User: The target is a PqqA binding protein, possibly a single domain of it, and the binder is a 77-residue minibinder.

Target sequence: MTQNFNLEQKIALRVGHRIQWEEAQQAHVLLFPEGMIKLNESAAEILKRCDGSKTGAQIIEELSADYPDVDLTQDVLLFLADAQEKSWIDVVRAT

Starting binder: SKEEELYRVLEEFLEELRRRGVDEKDIEEVRRMLERAIERGSFSPFSFPFAADLPSADIIDELVEEFKREFERIMSQ

Predicted structure:
Amino acid sequence: MTQNFNLEQKIALRVGHRIQWEEAQQAHVLLFPEGMIKLNESAAEILKRCDGSKTGAQIIEELSADYPDVDLTQDVLLFLADAQEKSWIDVVRAT
Amino acid sequence: SKEEELYRVLEEFLEELRRRGVDEKDIEEVRRMLERAIERGSFSPFSFPFAADLPSADIIDELVEEFKREFERIMSQ
Repeated sequence: MTQNFNLEQKIALRVGHRIQWEEAQQAHVLLFPEGMIKLNESAAEILKRCDGSKTGAQIIEELSADYPDVDLTQDVLLFLADAQEKSWIDVVRAT
Repeated sequence: SKEEELYRVLEEFLEELRRRGVDEKDIEEVRRMLERAIERGSFSPFSFPFAADLPSADIIDELVEEFKREFERIMSQ
């Protein structure tokens, strides 16, 4: 089965969602109208890059450059697919 | 085999998450990520990118760190 996520489209947090550092939690959180969830460090690194300027492939490339001894491609891909399914991120349509 | 032992340890950790009151939806997400690490035979900084509400996030972080220690111990045998 091939991957369920299109790595060639630019992605951004869904409207109404944003990432913020929460001093009390010493962690980033994802804020949205219905609530707040706590991100661990690797989830935050992925979602911070979902700013509308990068494709999933570009995000994986950036993280791989920062962590050259780590095979992170599948993990990041599946996290992005799950985030899309949860409506945390959307694809940015070409204009 | 090491893989079979890791799957046994995984089930023990998932059951502990359940006992600590973590929602089944989150437990299944943890299962999927940790199963991938077992199948791959490695646990890296990006093996477990995770997000959850409190208090589940802290419980999951604690137990996944314990799982990672067991994973590394078993793989080093």

What is the site like?

Advisor: It combines a target strand, Met36 to Leu39, the adjoining Asn40, and helices carrying nonpolar residues such as Ala43, Ile46, Leu78 and Phe79 beside acidic Asp75 and Asp82. All structures and binding outcomes here are computed, not measured. Each design adds one mutation to the template, the best binder so far.

User: The binder's loop residue Pro49 rests against target Ser42, Ala43, Ile46 and Phe79. Should I expect Pro49→Ala to leave binding intact, or change it?

Advisor: Change it, much for the worse, according to the prediction. No reliable bound arrangement emerges. Proline's ring probably both fills this patch and stiffens the loop.

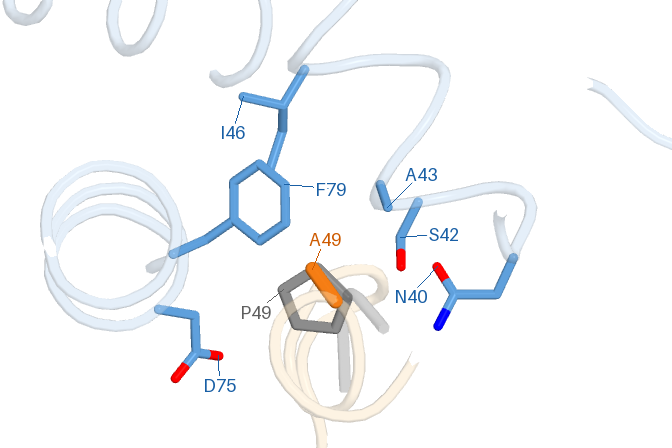
Pro49→Ala, with the old side chain gray, the new one orange and target residues, including Ala43, Ile46 and Phe79, blue. In every panel, a dashed line is a polar contact in that particular model; only those that persist from model to model count as bonds in the text.

User: In the same loop, Ala52 forms a backbone-to-backbone hydrogen bond with target Lys38. Which direction does affinity move with Ala52→Tyr?

Advisor: Predicted affinity moves sharply downward. The bond survives, and binder Leu54 gains contact with target Met36, so the contacts don't explain the drop.

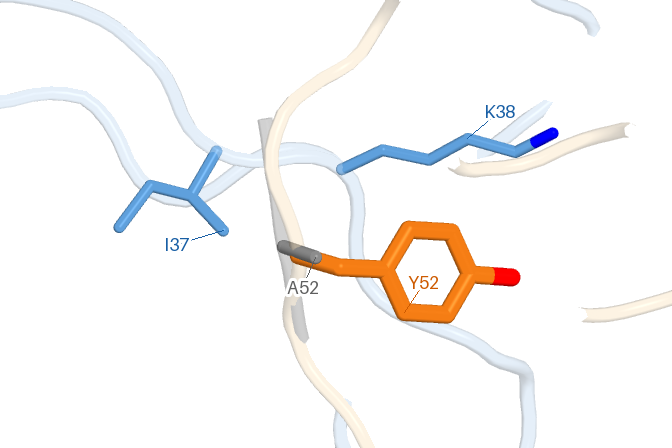
Ala52→Tyr beside target Ile37 and Lys38.

User: The binder's loop residue Phe46 lies against target Ser42, Glu45, Ile46, Leu63, Tyr67 and Leu72. Would Phe46→Tyr hurt the binder's grip?

Advisor: No, it is predicted to improve it. Tyrosine keeps those neighbours and also reaches target Val76, suggesting that the pocket suits a ring extended by a hydroxyl. This design becomes the template.

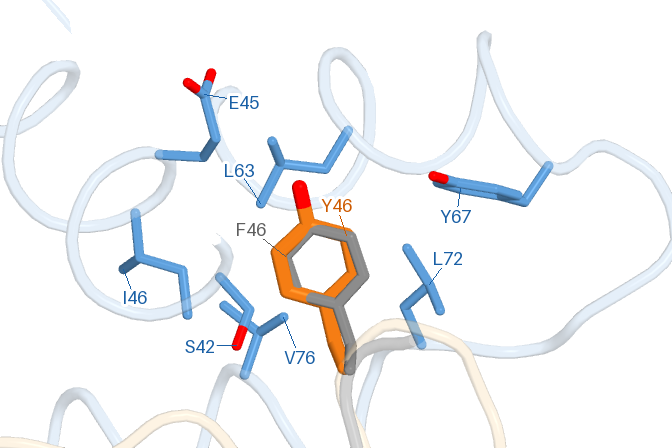
Phe46→Tyr among target Ile46, Leu63, Tyr67, Leu72 and Val76.

User: Binder Pro49 still touches target Ser42, Ala43, Ile46 and Phe79. Would Pro49→Met be preferred over the template?

Advisor: No, the template is predicted to bind far better. Methionine keeps those contacts and adds target Asp75, while binder Tyr46 loses target Glu45. A flexible side chain's reach apparently cannot replace proline's shape.

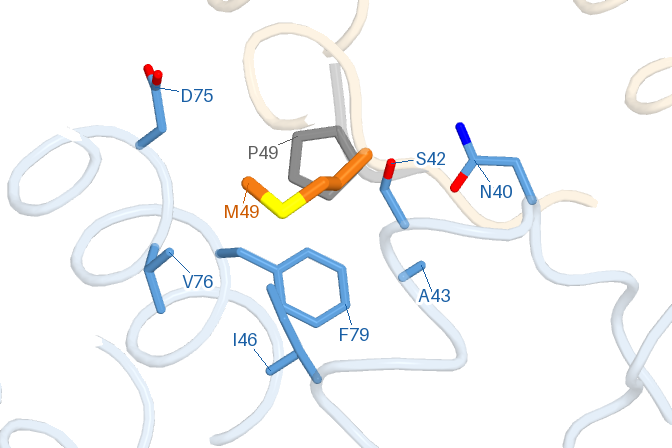
Pro49→Met near target Ala43, Ile46, Asp75 and Phe79.

User: Leu54, in the binder's third helix, leans on target Gln25. What is the net effect of Leu54→Arg?

Advisor: A large net loss in predicted binding. Arginine still touches Gln25, but among several shifts elsewhere, binder Glu29 loses its salt bridge to target Lys86 and binder Arg36 leaves target Leu78. A charged replacement for leucine may unsettle the wider fit.

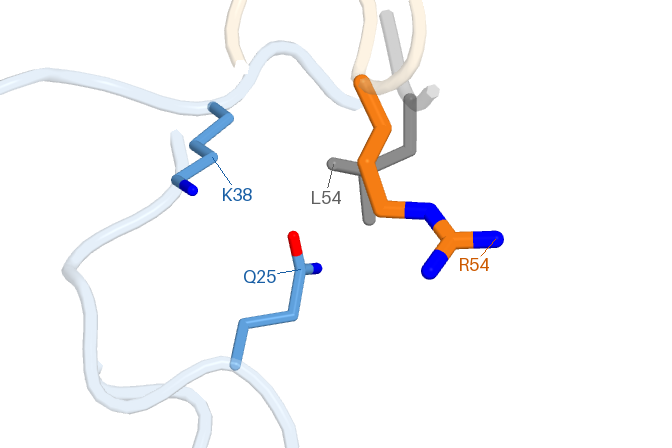
Leu54→Arg with target Gln25 and Lys38.

User: Should I expect Pro49→Leu, at the binder position facing target Ser42, Ala43, Ile46 and Phe79, to leave binding intact?

Advisor: Expect a large change for the worse. Leucine reaches target Asp75 but misses Ala43, and binder Phe48 loses its backbone hydrogen bond to target Ser42. Being nonpolar seems insufficient without proline's compact ring.

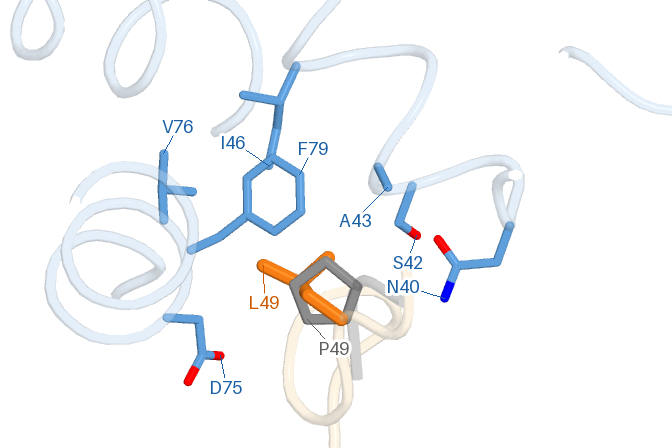
Pro49→Leu near target Ser42, Ala43, Asp75 and Phe79.

User: Binder Tyr46 occupies the pocket that includes target Leu63, Tyr67, Leu72 and Val76. Which way does affinity move with Tyr46→Trp?

Advisor: Steeply downward, in the prediction. Tryptophan keeps most of the pocket contacts but not Val76. Binder Pro45 gains a backbone hydrogen bond to target Ser42 and leaves target Tyr67. The double ring may be too broad to fit without disturbing the loop.

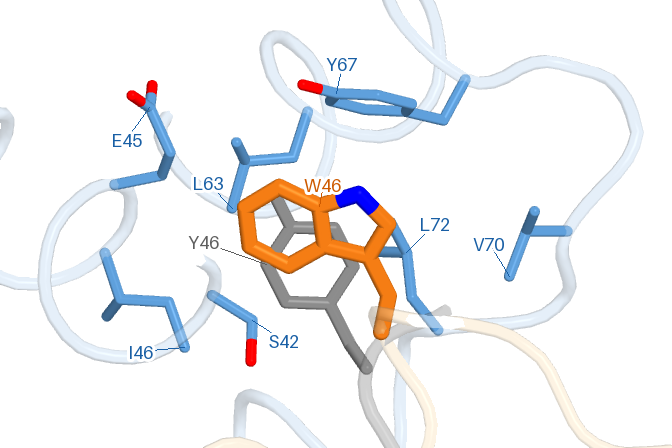
Tyr46→Trp among target Ile46, Leu63, Tyr67 and Leu72.

User: Would Leu54→His, where the binder meets target Gln25, hurt its grip?

Advisor: Yes, it would greatly weaken modelled binding. Histidine retains Gln25, while the backbone hydrogen bond to target Ser42 passes from binder Phe48 to Tyr46. Together with arginine, this suggests that polar side chains substitute poorly for leucine here.

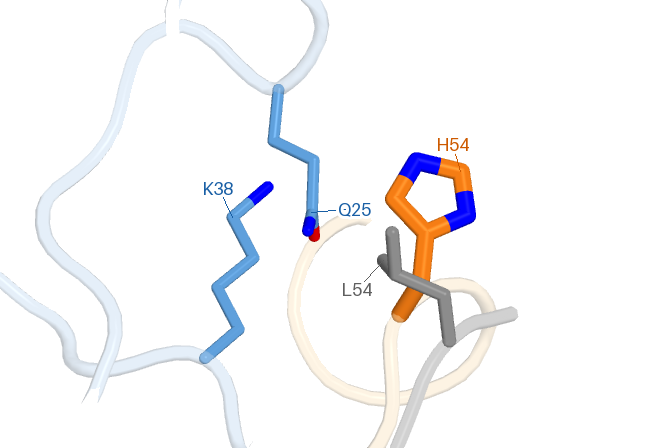
Leu54→His beside target Gln25 and Lys38.

User: The binder's loop residue Ala51 nestles against target Ile37 and Trp88. Would Ala51→Trp be preferred over the template?

Advisor: No, the template is expected to bind far better. The variant cannot be placed on the target with confidence. A space suited to a methyl group probably has no room for an indole.

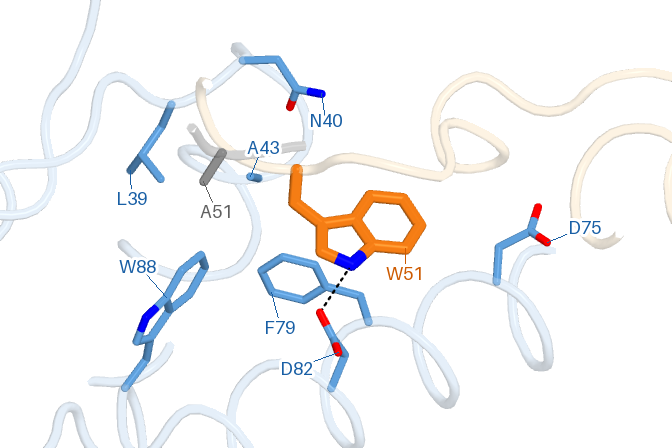
Ala51→Trp near target Leu39, Phe79, Asp82 and Trp88.

User: Ser47, also in the binder's loop, only grazes target Asp75. What is the net effect of Ser47→Tyr?

Advisor: A large loss in computed binding. The variant's placement is too uncertain to read contacts from, though a bulky ring might crowd the target helix carrying Asp75.

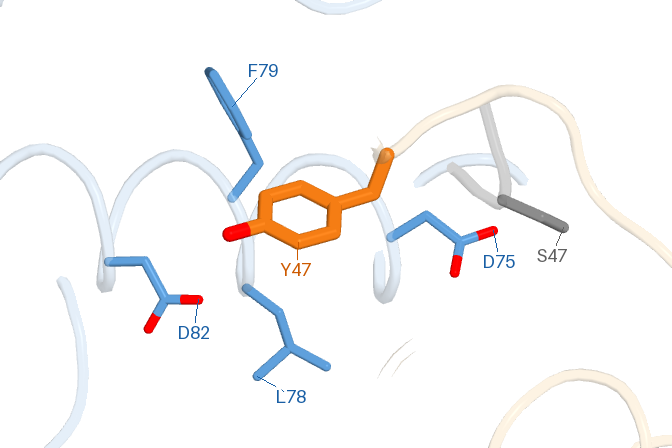
Ser47→Tyr, overlaid on the template's pose, with target Asp75, Leu78, Phe79 and Asp82.

User: With Tyr46 in the template, should I expect Pro49→Ala to leave binding intact, given proline's contacts with target Ser42, Ala43, Ile46 and Phe79?

Advisor: No, predicted binding becomes far worse. Alanine misses target Ile46. Some new contacts form, but binder Phe48 and Phe50 each lose a backbone hydrogen bond, to target Ser42 and Asn40 respectively. Proline probably holds its neighbours in position for those bonds.

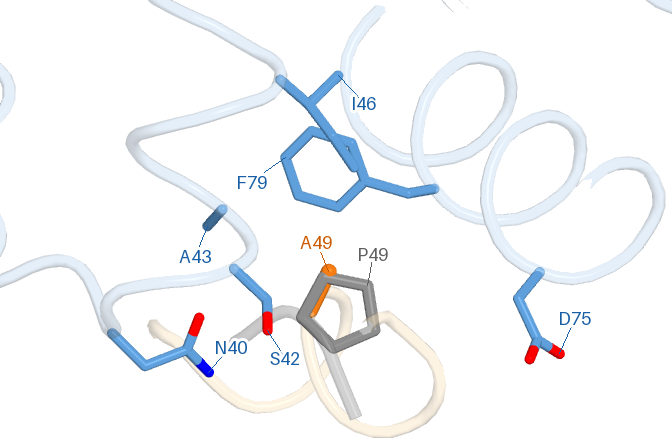
Pro49→Ala with target Asn40, Ser42, Ile46 and Phe79.

User: Ser56, in the binder's third helix, has no consistent contact with the target. Which direction does affinity move with Ser56→Asp?

Advisor: Computed affinity falls a long way. Aspartate makes no lasting contact either. Binder Asp61 gains a salt bridge to target Lys38, but binder Arg36, Tyr46 and Ala51 lose packing against target Leu78, Ile46 and Ile37, respectively. The effect looks indirect, and its cause is unclear.

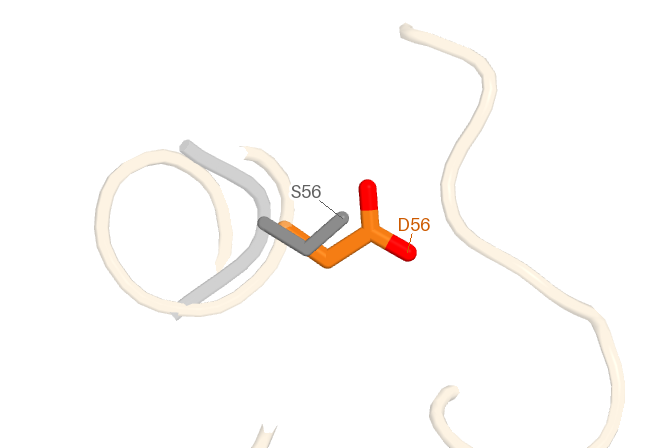
Ser56→Asp, with no target residue near enough to be drawn.

User: Met33, in the binder's second helix, also lacks a regular partner on the target. Would Met33→His hurt the grip?

Advisor: No, the prediction is that it improves. Histidine hydrogen-bonds to target Asp75 and lies against both it and Leu78. Loop contacts also shift, with binder Tyr46 gaining a backbone hydrogen bond to target Ser42 while losing some packing. A ring that can donate a hydrogen bond plausibly suits an acid beside a nonpolar patch. This design, with His33 and Tyr46, becomes the template.

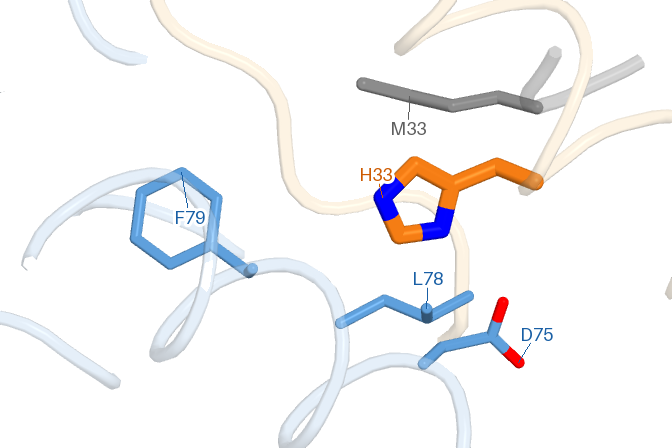
Met33→His facing target Asp75, Leu78 and Phe79.

User: Binder Leu54 now touches target Lys38 as well as Gln25. Would Leu54→Glu be preferred over this template?

Advisor: No, the template has the better predicted binding. Glutamate keeps Gln25 but loses Lys38, despite their opposite charges. As with arginine and histidine, the likely cost is leucine's nonpolar surface, which can lie along the carbon stems of polar target residues.

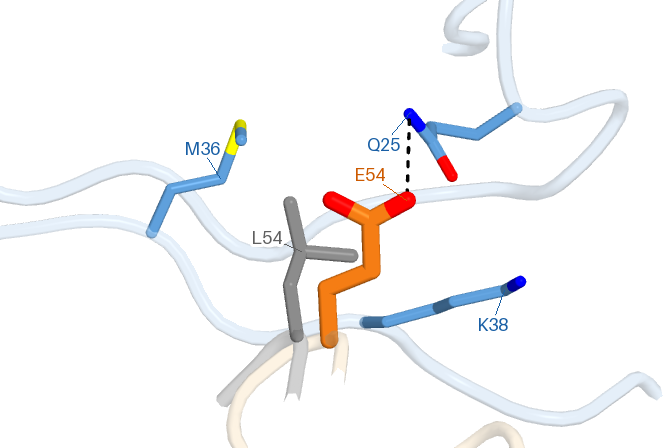
Leu54→Glu near target Gln25, Met36 and Lys38.

User: Binder Tyr46 now rests on target Tyr67 and has its backbone bond to target Ser42. What is the net effect of reverting it with Tyr46→Phe?

Advisor: A net loss in modelled binding. Phenylalanine touches more of the pocket, including target Ile46, Leu63 and Leu72, but binder His33 loses its hydrogen bond to target Asp75. Tyrosine is thus favored in both backgrounds. Its Val76 contact is absent from this template, so the hydroxyl may instead influence how the binder seats itself.

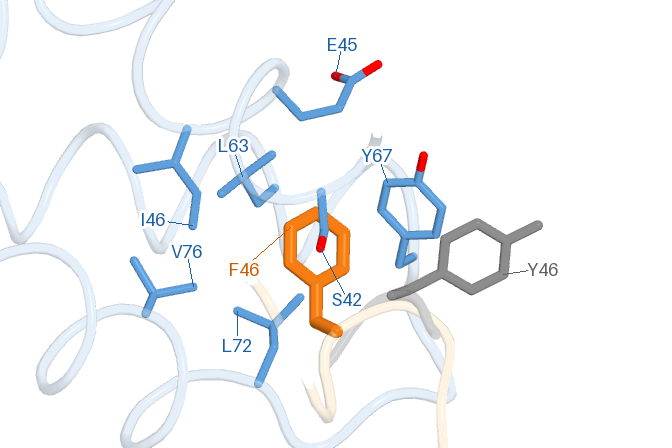
Tyr46→Phe among target Ser42, Leu63, Tyr67 and Leu72.

User: In this template, binder Pro49 meets target Ser42, Ala43, Ile46, Asp75 and Phe79. Should I expect Pro49→Ala to leave binding intact here, or change it?

Advisor: Change it, with predicted binding far weaker. Alanine keeps only Ser42 and Phe79, and the binder shifts on the target. Its second helix loses the salt bridges to target Asp82 and Lys86 and the hydrogen bond from His33, suggesting that proline helps position more than the loop.

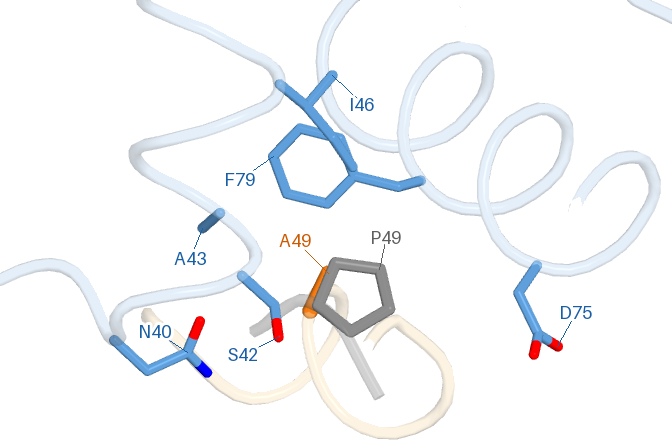
Pro49→Ala beside target Ser42, Ala43, Ile46, Asp75 and Phe79.

User: Which design is best overall?

Advisor: The one carrying Phe46→Tyr and Met33→His. It is predicted to bind far better than the starting binder, and its interface is modelled with confidence.

Its sequence: SKEEELYRVLEEFLEELRRRGVDEKDIEEVRRHLERAIERGSFSPYSFPFAADLPSADIIDELVEEFKREFERIMSQ

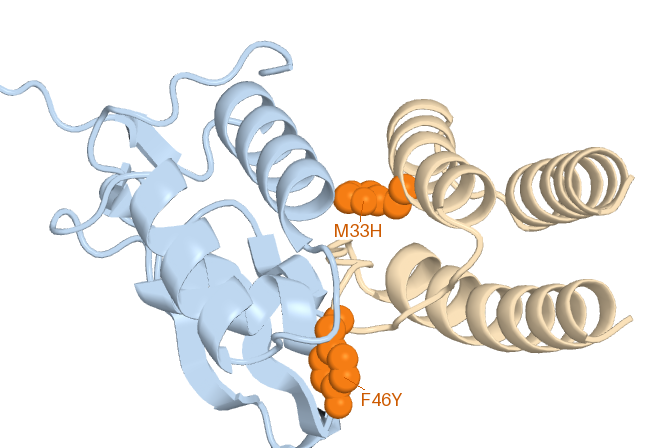
The whole final complex, with the target pale blue, the binder pale orange, and the binder's His33 and Tyr46 side chains as orange spheres.

User: What does this target want from a binder?

Advisor: The predictions favor a precisely shaped loop. Binder Pro49 sits on target Ala43, Ile46 and Phe79, where alanine, methionine and leucine all fare far worse. At binder position 46, beside target Tyr67, tyrosine is preferred to phenylalanine and especially tryptophan. Binder Phe48 and Phe50 make backbone hydrogen bonds to target Asn40, and Ala52 to target Lys38. Small residues appear to suit binder positions 47, 51 and 52, although only large aromatics are compared with them.

In the second helix, the predictions favor His33 against target Asp75 and Leu78. Around it, binder Arg36 and Arg40 form salt bridges with target Asp75, Arg32 with target Asp82, and Glu29 with target Lys86, though no mutation tests these directly. In the third helix, nonpolar Leu54 is favored against target Gln25 and Lys38, with binder Asp58 pairing with that lysine.

The predictions argue against replacing the proline, adding bulky rings at the loop's small residues, making position 54 polar or charged, and putting aspartate at position 56.